# Designing a minibinder for the RimO TRAM domain

The target is the TRAM domain of ribosomal protein uS12 methylthiotransferase RimO from *Porphyromonas gingivalis*.

Target sequence: EAKIGSRLHVVIDRAEDGFYVGRTEYDSPEVDPEVLIPFVSGQELNPGRFYMAEVTGAEPFDLYARIVD

Starting binder: SPAGLAAERARRIRLAFDQRLMYAEQWVEENAGKNLSKAEKKEGLRQAMRKSRKNFSGEEIREASISDEFKARLMELLNQ

Backbone model:
């Protein structure tokens, strides 16, 4: 279970409904939690690219994160 | 005013909290009696709660969803 403040590489799959949605580099495709990155003004993330993200919270099904450079 | 903006933000987060649980509860009622696996229930709940994303910002959804109260309420629904 990911801890708040931990860092992980995330590939962006899509943007929907106020979030970029991605996966971690070690996730299983069939049971992967989604990594949800709320939109931030001035930030544009491209699908198919890896980014370093920092976990900002978790719910039972999904992780929340922000991009760090 | 800063105090007024903070109060409105808190109100929006509470509304997001309430709406996400309302959709989750509705999904449980609609699927009562079905022989669904735990994985199927999780996916159904996840999809039902996404309806709230049209009404709230991503940050409002995040704030509502990471609270211990929300987690407890959602786990009760998953285990029904």
């Amino acid at each position: 279970e990911a801890k708040i403040g931990s860092r992980l590489h995330v590939v962006i799959d899509r943007a929907e409904d106020g979030f970029y949605v991605g996966r971690t580099e070690y996730d299983s495709p069939e049971v992967d939690p989604e990594v949800l990155i709320p939109f931030v003004s001035g930030q544009e993330l491209n699908p198919g690219r890896f980014y370093m993200a920092e976990v900002t919270g978790a719910e039972p099904f999904d992780l929340y994160a922000r991009i760090v450079d | 005013s800063p105090a007024g903006l903070a109060a409105e933000r808190a109100r929006r987060i509470r509304l997001a909290f309430d709406q996400r649980l309302m959709y989750a509860e509705q999904w449980v009622e609609e699927n009562a009696g079905k022989n669904l696996s735990k994985a199927e229930k999780k996916e159904g709940l996840r999809q039902a709660m996404r309806k709230s994303r049209k009404n709230f910002s991503g940050e409002e959804i995040r704030e509502a969803s990471i609270s211990d109260e929300f987690k407890a309420r959602l786990m009760e629904l998953l285990n029904q």

Every structure and effect described here is a computed prediction, not a measurement.

## Around the target's Ala58 and Pro60

Binder Ile66 rests against the target's Gly57, Ala58 and Tyr64, and binder Leu78 against its Phe61. Do I66H and L78F together damage binding?

They do; predicted binding suffers, and the starting design remains the reference. No reliable complex emerges. The new rings may fit poorly where aliphatic side chains sat, though either mutation could be responsible.

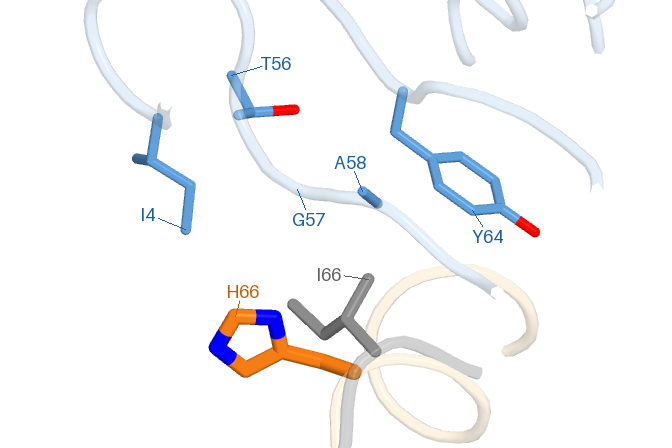
I66H overlaid on the reference pose, with the old side chain gray, the new one orange, and target residues including Gly57, Ala58 and Tyr64 blue. Here and below, any dashes link polar atoms that lie close in one sampled model; a bond that most other predictions lack is treated as absent in the text.

Binder Lys71 hydrogen-bonds to the backbone of target Ala58 and, like binder Met75, touches target Pro60. Does combining K71Y with M75W help or hurt?

It hurts predicted binding, and the variant's placement is uncertain. Losing the lysine's hydrogen bond or crowding the proline could explain this.

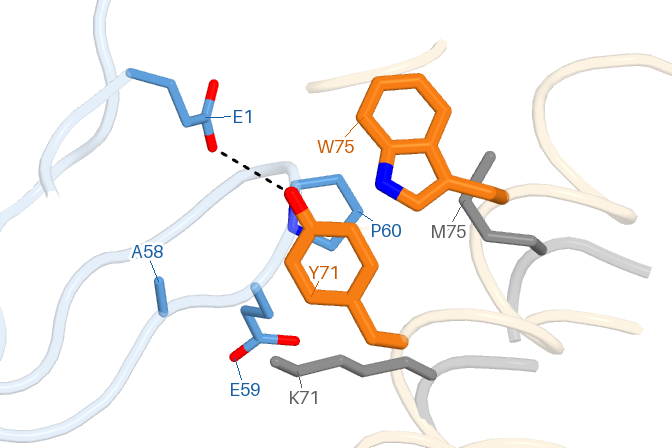
K71Y and M75W beside target Ala58, Glu59 and Pro60.

## The target's Phe19, Tyr64 and nearby acids

Binder Arg53 forms a salt bridge with target Glu16 and touches Asp17 and Phe19. Binder Arg62 hydrogen-bonds to the backbone of target Thr56 and leans on Tyr64. Is R53W with R62M a gain-of-affinity change?

Yes, predicted affinity improves greatly, and this variant becomes the reference. Trp53 covers target Glu16, Asp17, Phe19, Val21 and Leu36, while Met62 stays against target Tyr64. Binder Arg50 switches a salt bridge from target Glu16 to Asp62. Burying more nonpolar surface under the broad indole plausibly outweighs the lost polar bonds, although the mutations' contributions cannot be separated.

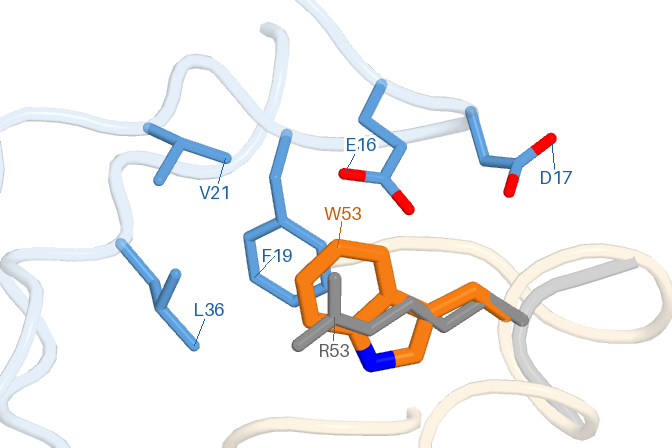
R53W among target Glu16, Asp17, Phe19, Val21 and Leu36.

Binder Arg20 makes a salt bridge with target Glu59, and binder Gly58 grazes target Gly18, Phe19 and Pro38. Do R20F and G58F weaken binding?

They do; computed binding falls sharply, with no dependable pose. Phenylalanine cannot replace the charge pairing, and there may be no room for a ring at the glycine's site.

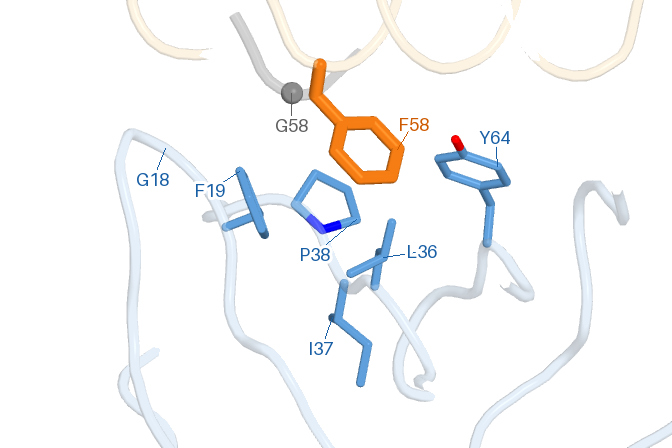
G58F near target Gly18, Phe19 and Pro38.

Binder Ser65 contacts target Glu59 and Tyr64, while binder Leu78 meets target Phe61. Do S65Y and L78A help or hurt?

They hurt badly in the prediction, which leaves the complex unresolved. Tyrosine may overfill a tight spot, while alanine probably gives the target's Phe61 less cover.

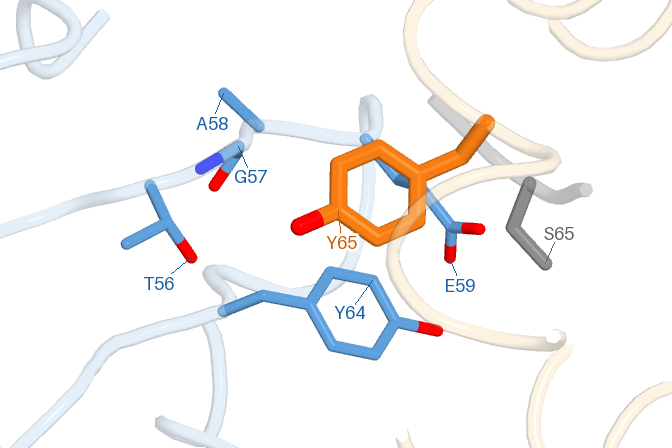
S65Y beside target Glu59 and Tyr64.

Binder Lys54 forms a salt bridge with target Asp17, and binder Phe70 only brushes target Glu59. Do K54Q and F70L raise affinity?

No, they greatly reduce predicted affinity, and no convincing arrangement appears. Glutamine gives up the charge that complements the aspartate. The faint contact at position 70 explains little, though an effect on the binder's own packing is possible.

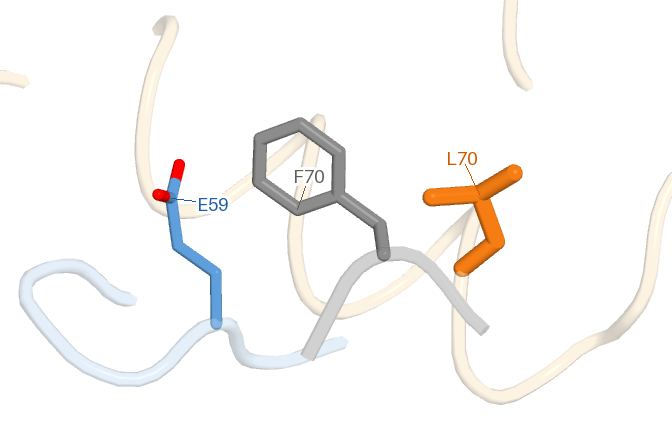
F70L overlaid on the reference pose, near target Glu59.

Binder Trp53 spans the target patch around Phe19, and binder Ser65 touches target Glu59 and Tyr64. Do W53Y and S65A impair binding?

They do; modelled binding is far worse. Tyr53 keeps only target Phe19, Ala65 keeps only target Tyr64, and binder Lys71 no longer rests on target Pro60. The smaller ring seems unable to match tryptophan's reach, although this variant does not isolate it.

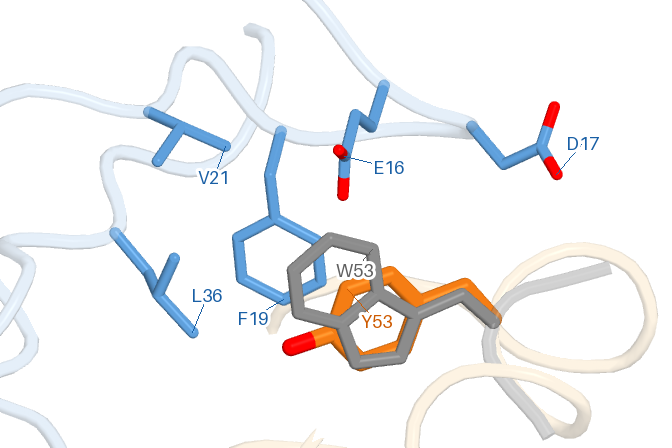
W53Y with target Glu16, Asp17, Phe19, Val21 and Leu36.

Binder Met62 and Ser65 both lie against target Tyr64, with the serine also reaching target Glu59. Does pairing M62I with S65A help or hurt?

It helps predicted binding, so both mutations join the reference. Ile62 adds target Phe19 and Pro38 to its Tyr64 contact, and Ala65 touches Tyr64 alone. Branched isoleucine may fill the space between the target's aromatic rings better. Since S65A is tolerated here, W53Y looks the likelier cause of the previous loss.

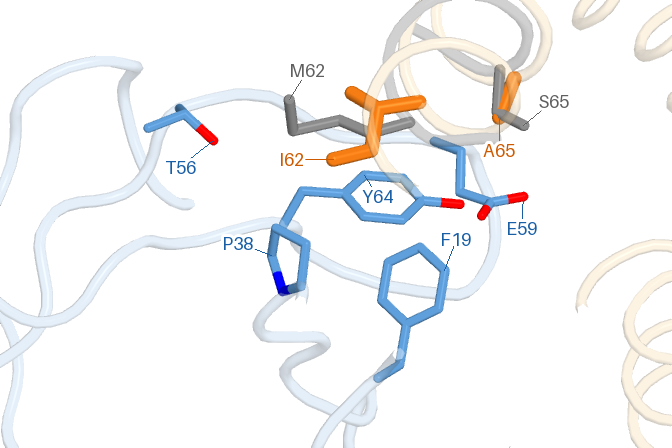
M62I and S65A among target Phe19, Pro38, Glu59 and Tyr64.

## The target's Phe61 loop and adjoining strands

Binder Arg46 hydrogen-bonds to the backbone of target Phe61 and forms a salt bridge with Asp62. Binder Met75 touches target Pro60. Is R46Y with M75L a gain-of-affinity change?

No, expected affinity drops steeply, and the binder has no well-defined placement. Tyrosine probably cannot reproduce arginine's combined grip on backbone and carboxylate, though the shorter leucine may also contribute.

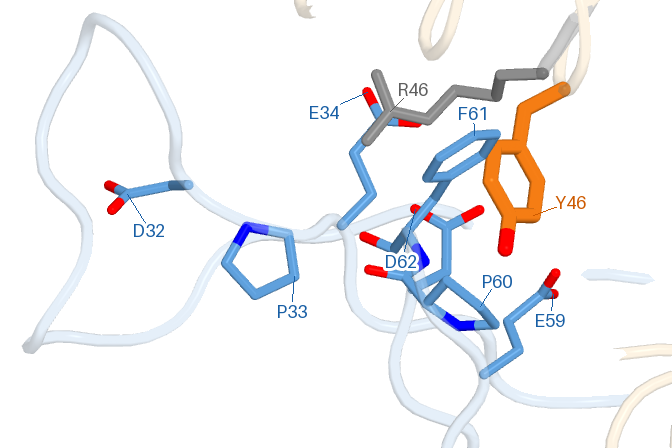
R46Y overlaid on the reference pose, near target Glu34, Phe61 and Asp62.

Binder Arg20 pairs with target Glu59, while binder Trp53 covers target Phe19 and its neighbors. Do R20H and W53L damage binding?

They do; predicted binding suffers severely, without a trustworthy pose. Histidine is shorter than arginine and mostly neutral, and leucine offers less surface than tryptophan, so both contacts may weaken.

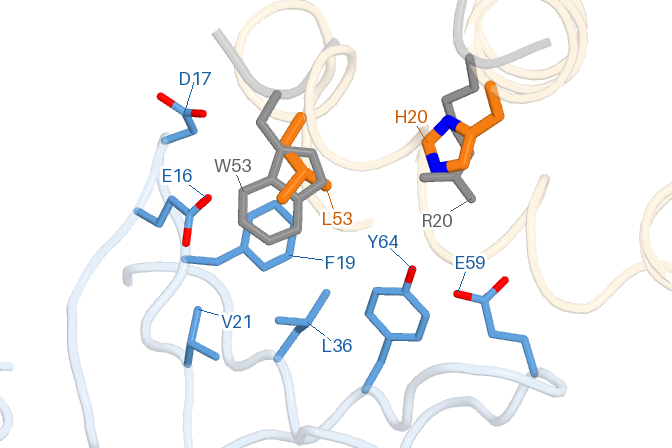
W53L and R20H with target Phe19, Val21, Leu36 and Glu59.

Binder Ile62 contacts target Phe19, Pro38 and Tyr64, and binder Ile66 contacts target Gly57, Ala58 and Tyr64. Do I62L and I66M help or hurt?

They hurt computed binding. Leu62 keeps target Tyr64 but exchanges Phe19 and Pro38 for Thr56. Met66 retains the same partners, yet binder Lys71 loses its hold on target Ala58 and Pro60. Both mutations preserve hydrophobicity, which suggests that shape matters too.

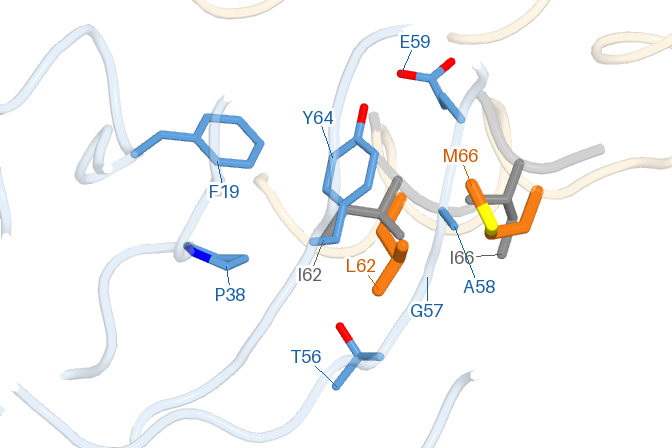
I62L and I66M among target Phe19, Pro38, Thr56, Ala58 and Tyr64.

Binder Gly58 lightly contacts target Phe19 and Pro38, and binder Ala65 sits against target Tyr64. Do G58E and A65L increase affinity?

No, predicted affinity is much lower, and the docking is uncertain. Both mutations enlarge small residues, as G58F and S65Y do, so crowding is plausible. Glutamate also brings negative charge toward an acidic target.

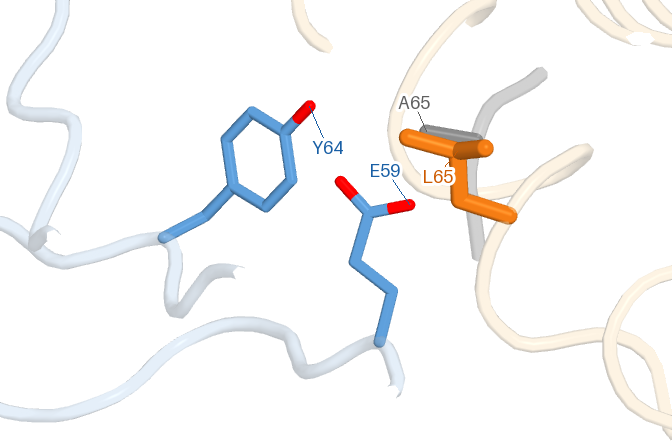
A65L beside target Glu59 and Tyr64.

Binder Lys42 and Leu45, in helix 2, both press on target Phe61. Do K42E and L45P harm binding?

They do; modelled binding deteriorates greatly. Glu42 still touches target Phe61, but Pro45 makes no consistent target contact. Binder Arg46 gains packing against target Phe61 and Asp62, while binder Ile66 loses target Ala58. Proline may distort the helix as well as remove a hydrophobic contact, and the charge reversal may add repulsion.

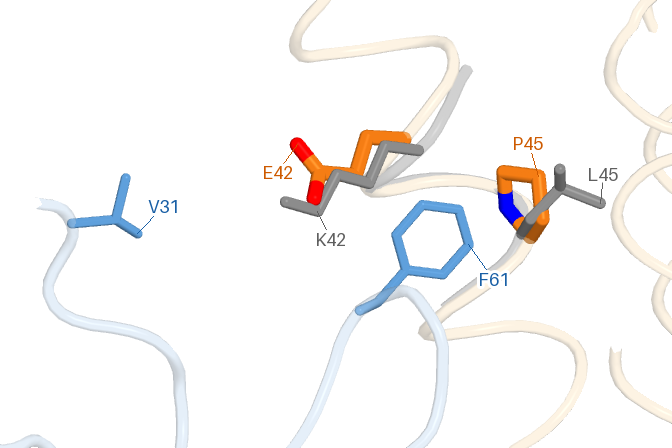
K42E and L45P near target Val31 and Phe61.

Binder Trp53 lies across the target's Phe19 patch, and binder Ile66 against its Gly57, Ala58 and Tyr64. Do W53I and I66A help or hurt?

They hurt predicted binding heavily, leaving no clear bound arrangement. Both side chains shrink, probably sacrificing buried surface at separate parts of the interface.

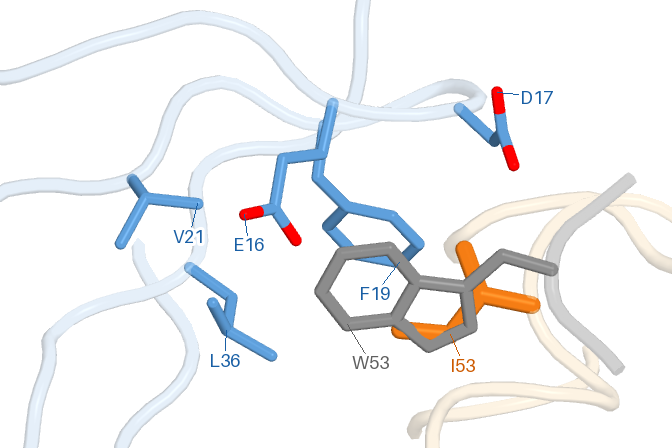
W53I among target Glu16, Asp17, Phe19, Val21 and Leu36.

Binder Arg46 holds the target's Phe61 backbone and Asp62, while binder Met49 nestles against that same phenylalanine. Do R46Y and M49I bring a gain in affinity?

No, computed affinity falls far below the reference, and the pose is unreliable. This repeated loss with R46Y points toward the arginine's polar bonds, but neither variant tests that mutation alone.

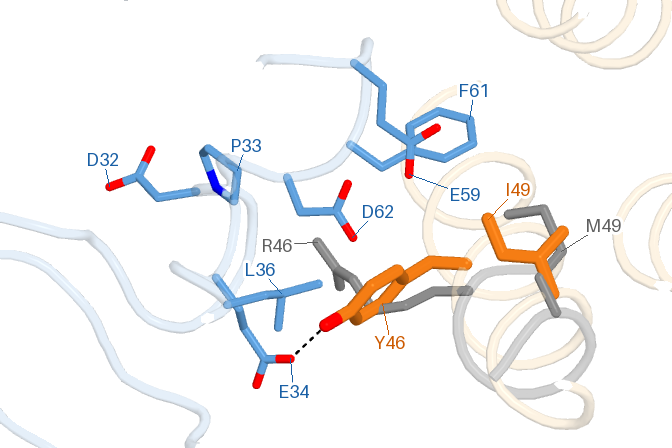
R46Y and M49I near target Glu34, Leu36, Phe61 and Asp62.

Binder Ile62 and Ile66 share target Tyr64, the former also reaching target Phe19 and Pro38, the latter Gly57 and Ala58. Do I62Y and I66F weaken binding?

They do; predicted binding is far poorer, with no credible complex to inspect. Aromatic rings may be too bulky for the spaces the isoleucines occupy.

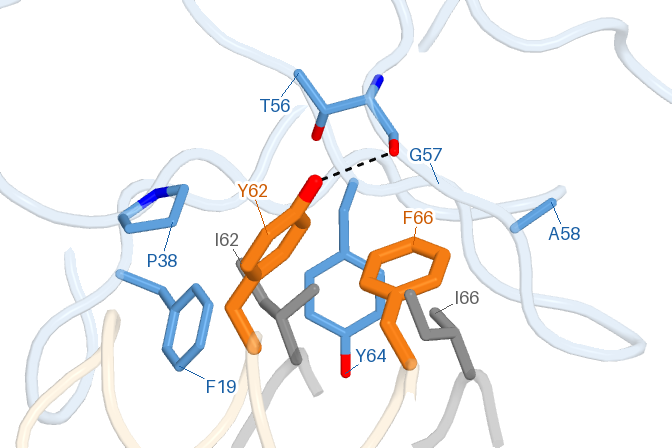
I62Y and I66F among target Phe19, Pro38, Gly57, Ala58 and Tyr64.

## The whole interface

The best design carries R53W, R62I (by way of methionine) and S65A. It is predicted to bind far better than the start, with a confidently modelled interface.

Final binder: SPAGLAAERARRIRLAFDQRLMYAEQWVEENAGKNLSKAEKKEGLRQAMRKSWKNFSGEEIIEAAISDEFKARLMELLNQ

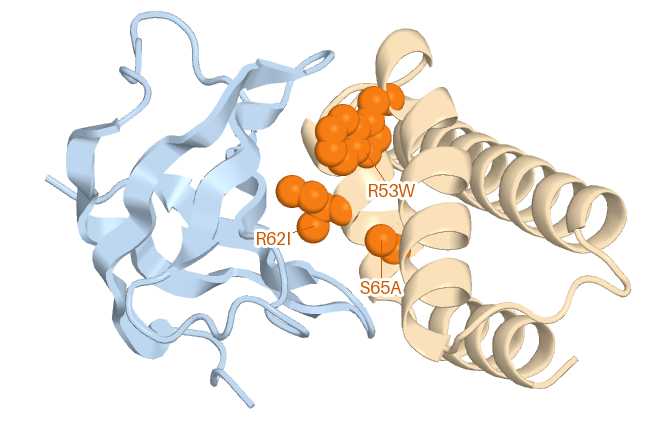
The final complex, with the target pale blue, the binder pale orange, and side chains that differ from the start as orange spheres.

The predictions favor closely fitted hydrophobic contacts on the target's strands. Tryptophan at binder position 53 covers target Phe19, Val21 and Leu36, with binder Ile61 also meeting Phe19. Isoleucines at binder positions 62 and 66 suit target Tyr64, alongside small residues at binder positions 58 and 65.

At the target's Pro60 and Phe61, they favor keeping the cover supplied by binder Lys42, Leu45, Met49, Leu74, Met75 and Leu78. Positive side chains complete the interface: binder Arg20, Arg46 and Arg50 pair with target acids, and binder Lys71 bonds to the backbone of target Ala58.

The predictions disfavor shrinking binder Trp53, enlarging positions 58 or 65, placing rings at 62 or 66, putting proline in helix 2, and removing positive charges that face target acids. Because every variant pairs mutations, these preferences for individual positions remain inferences.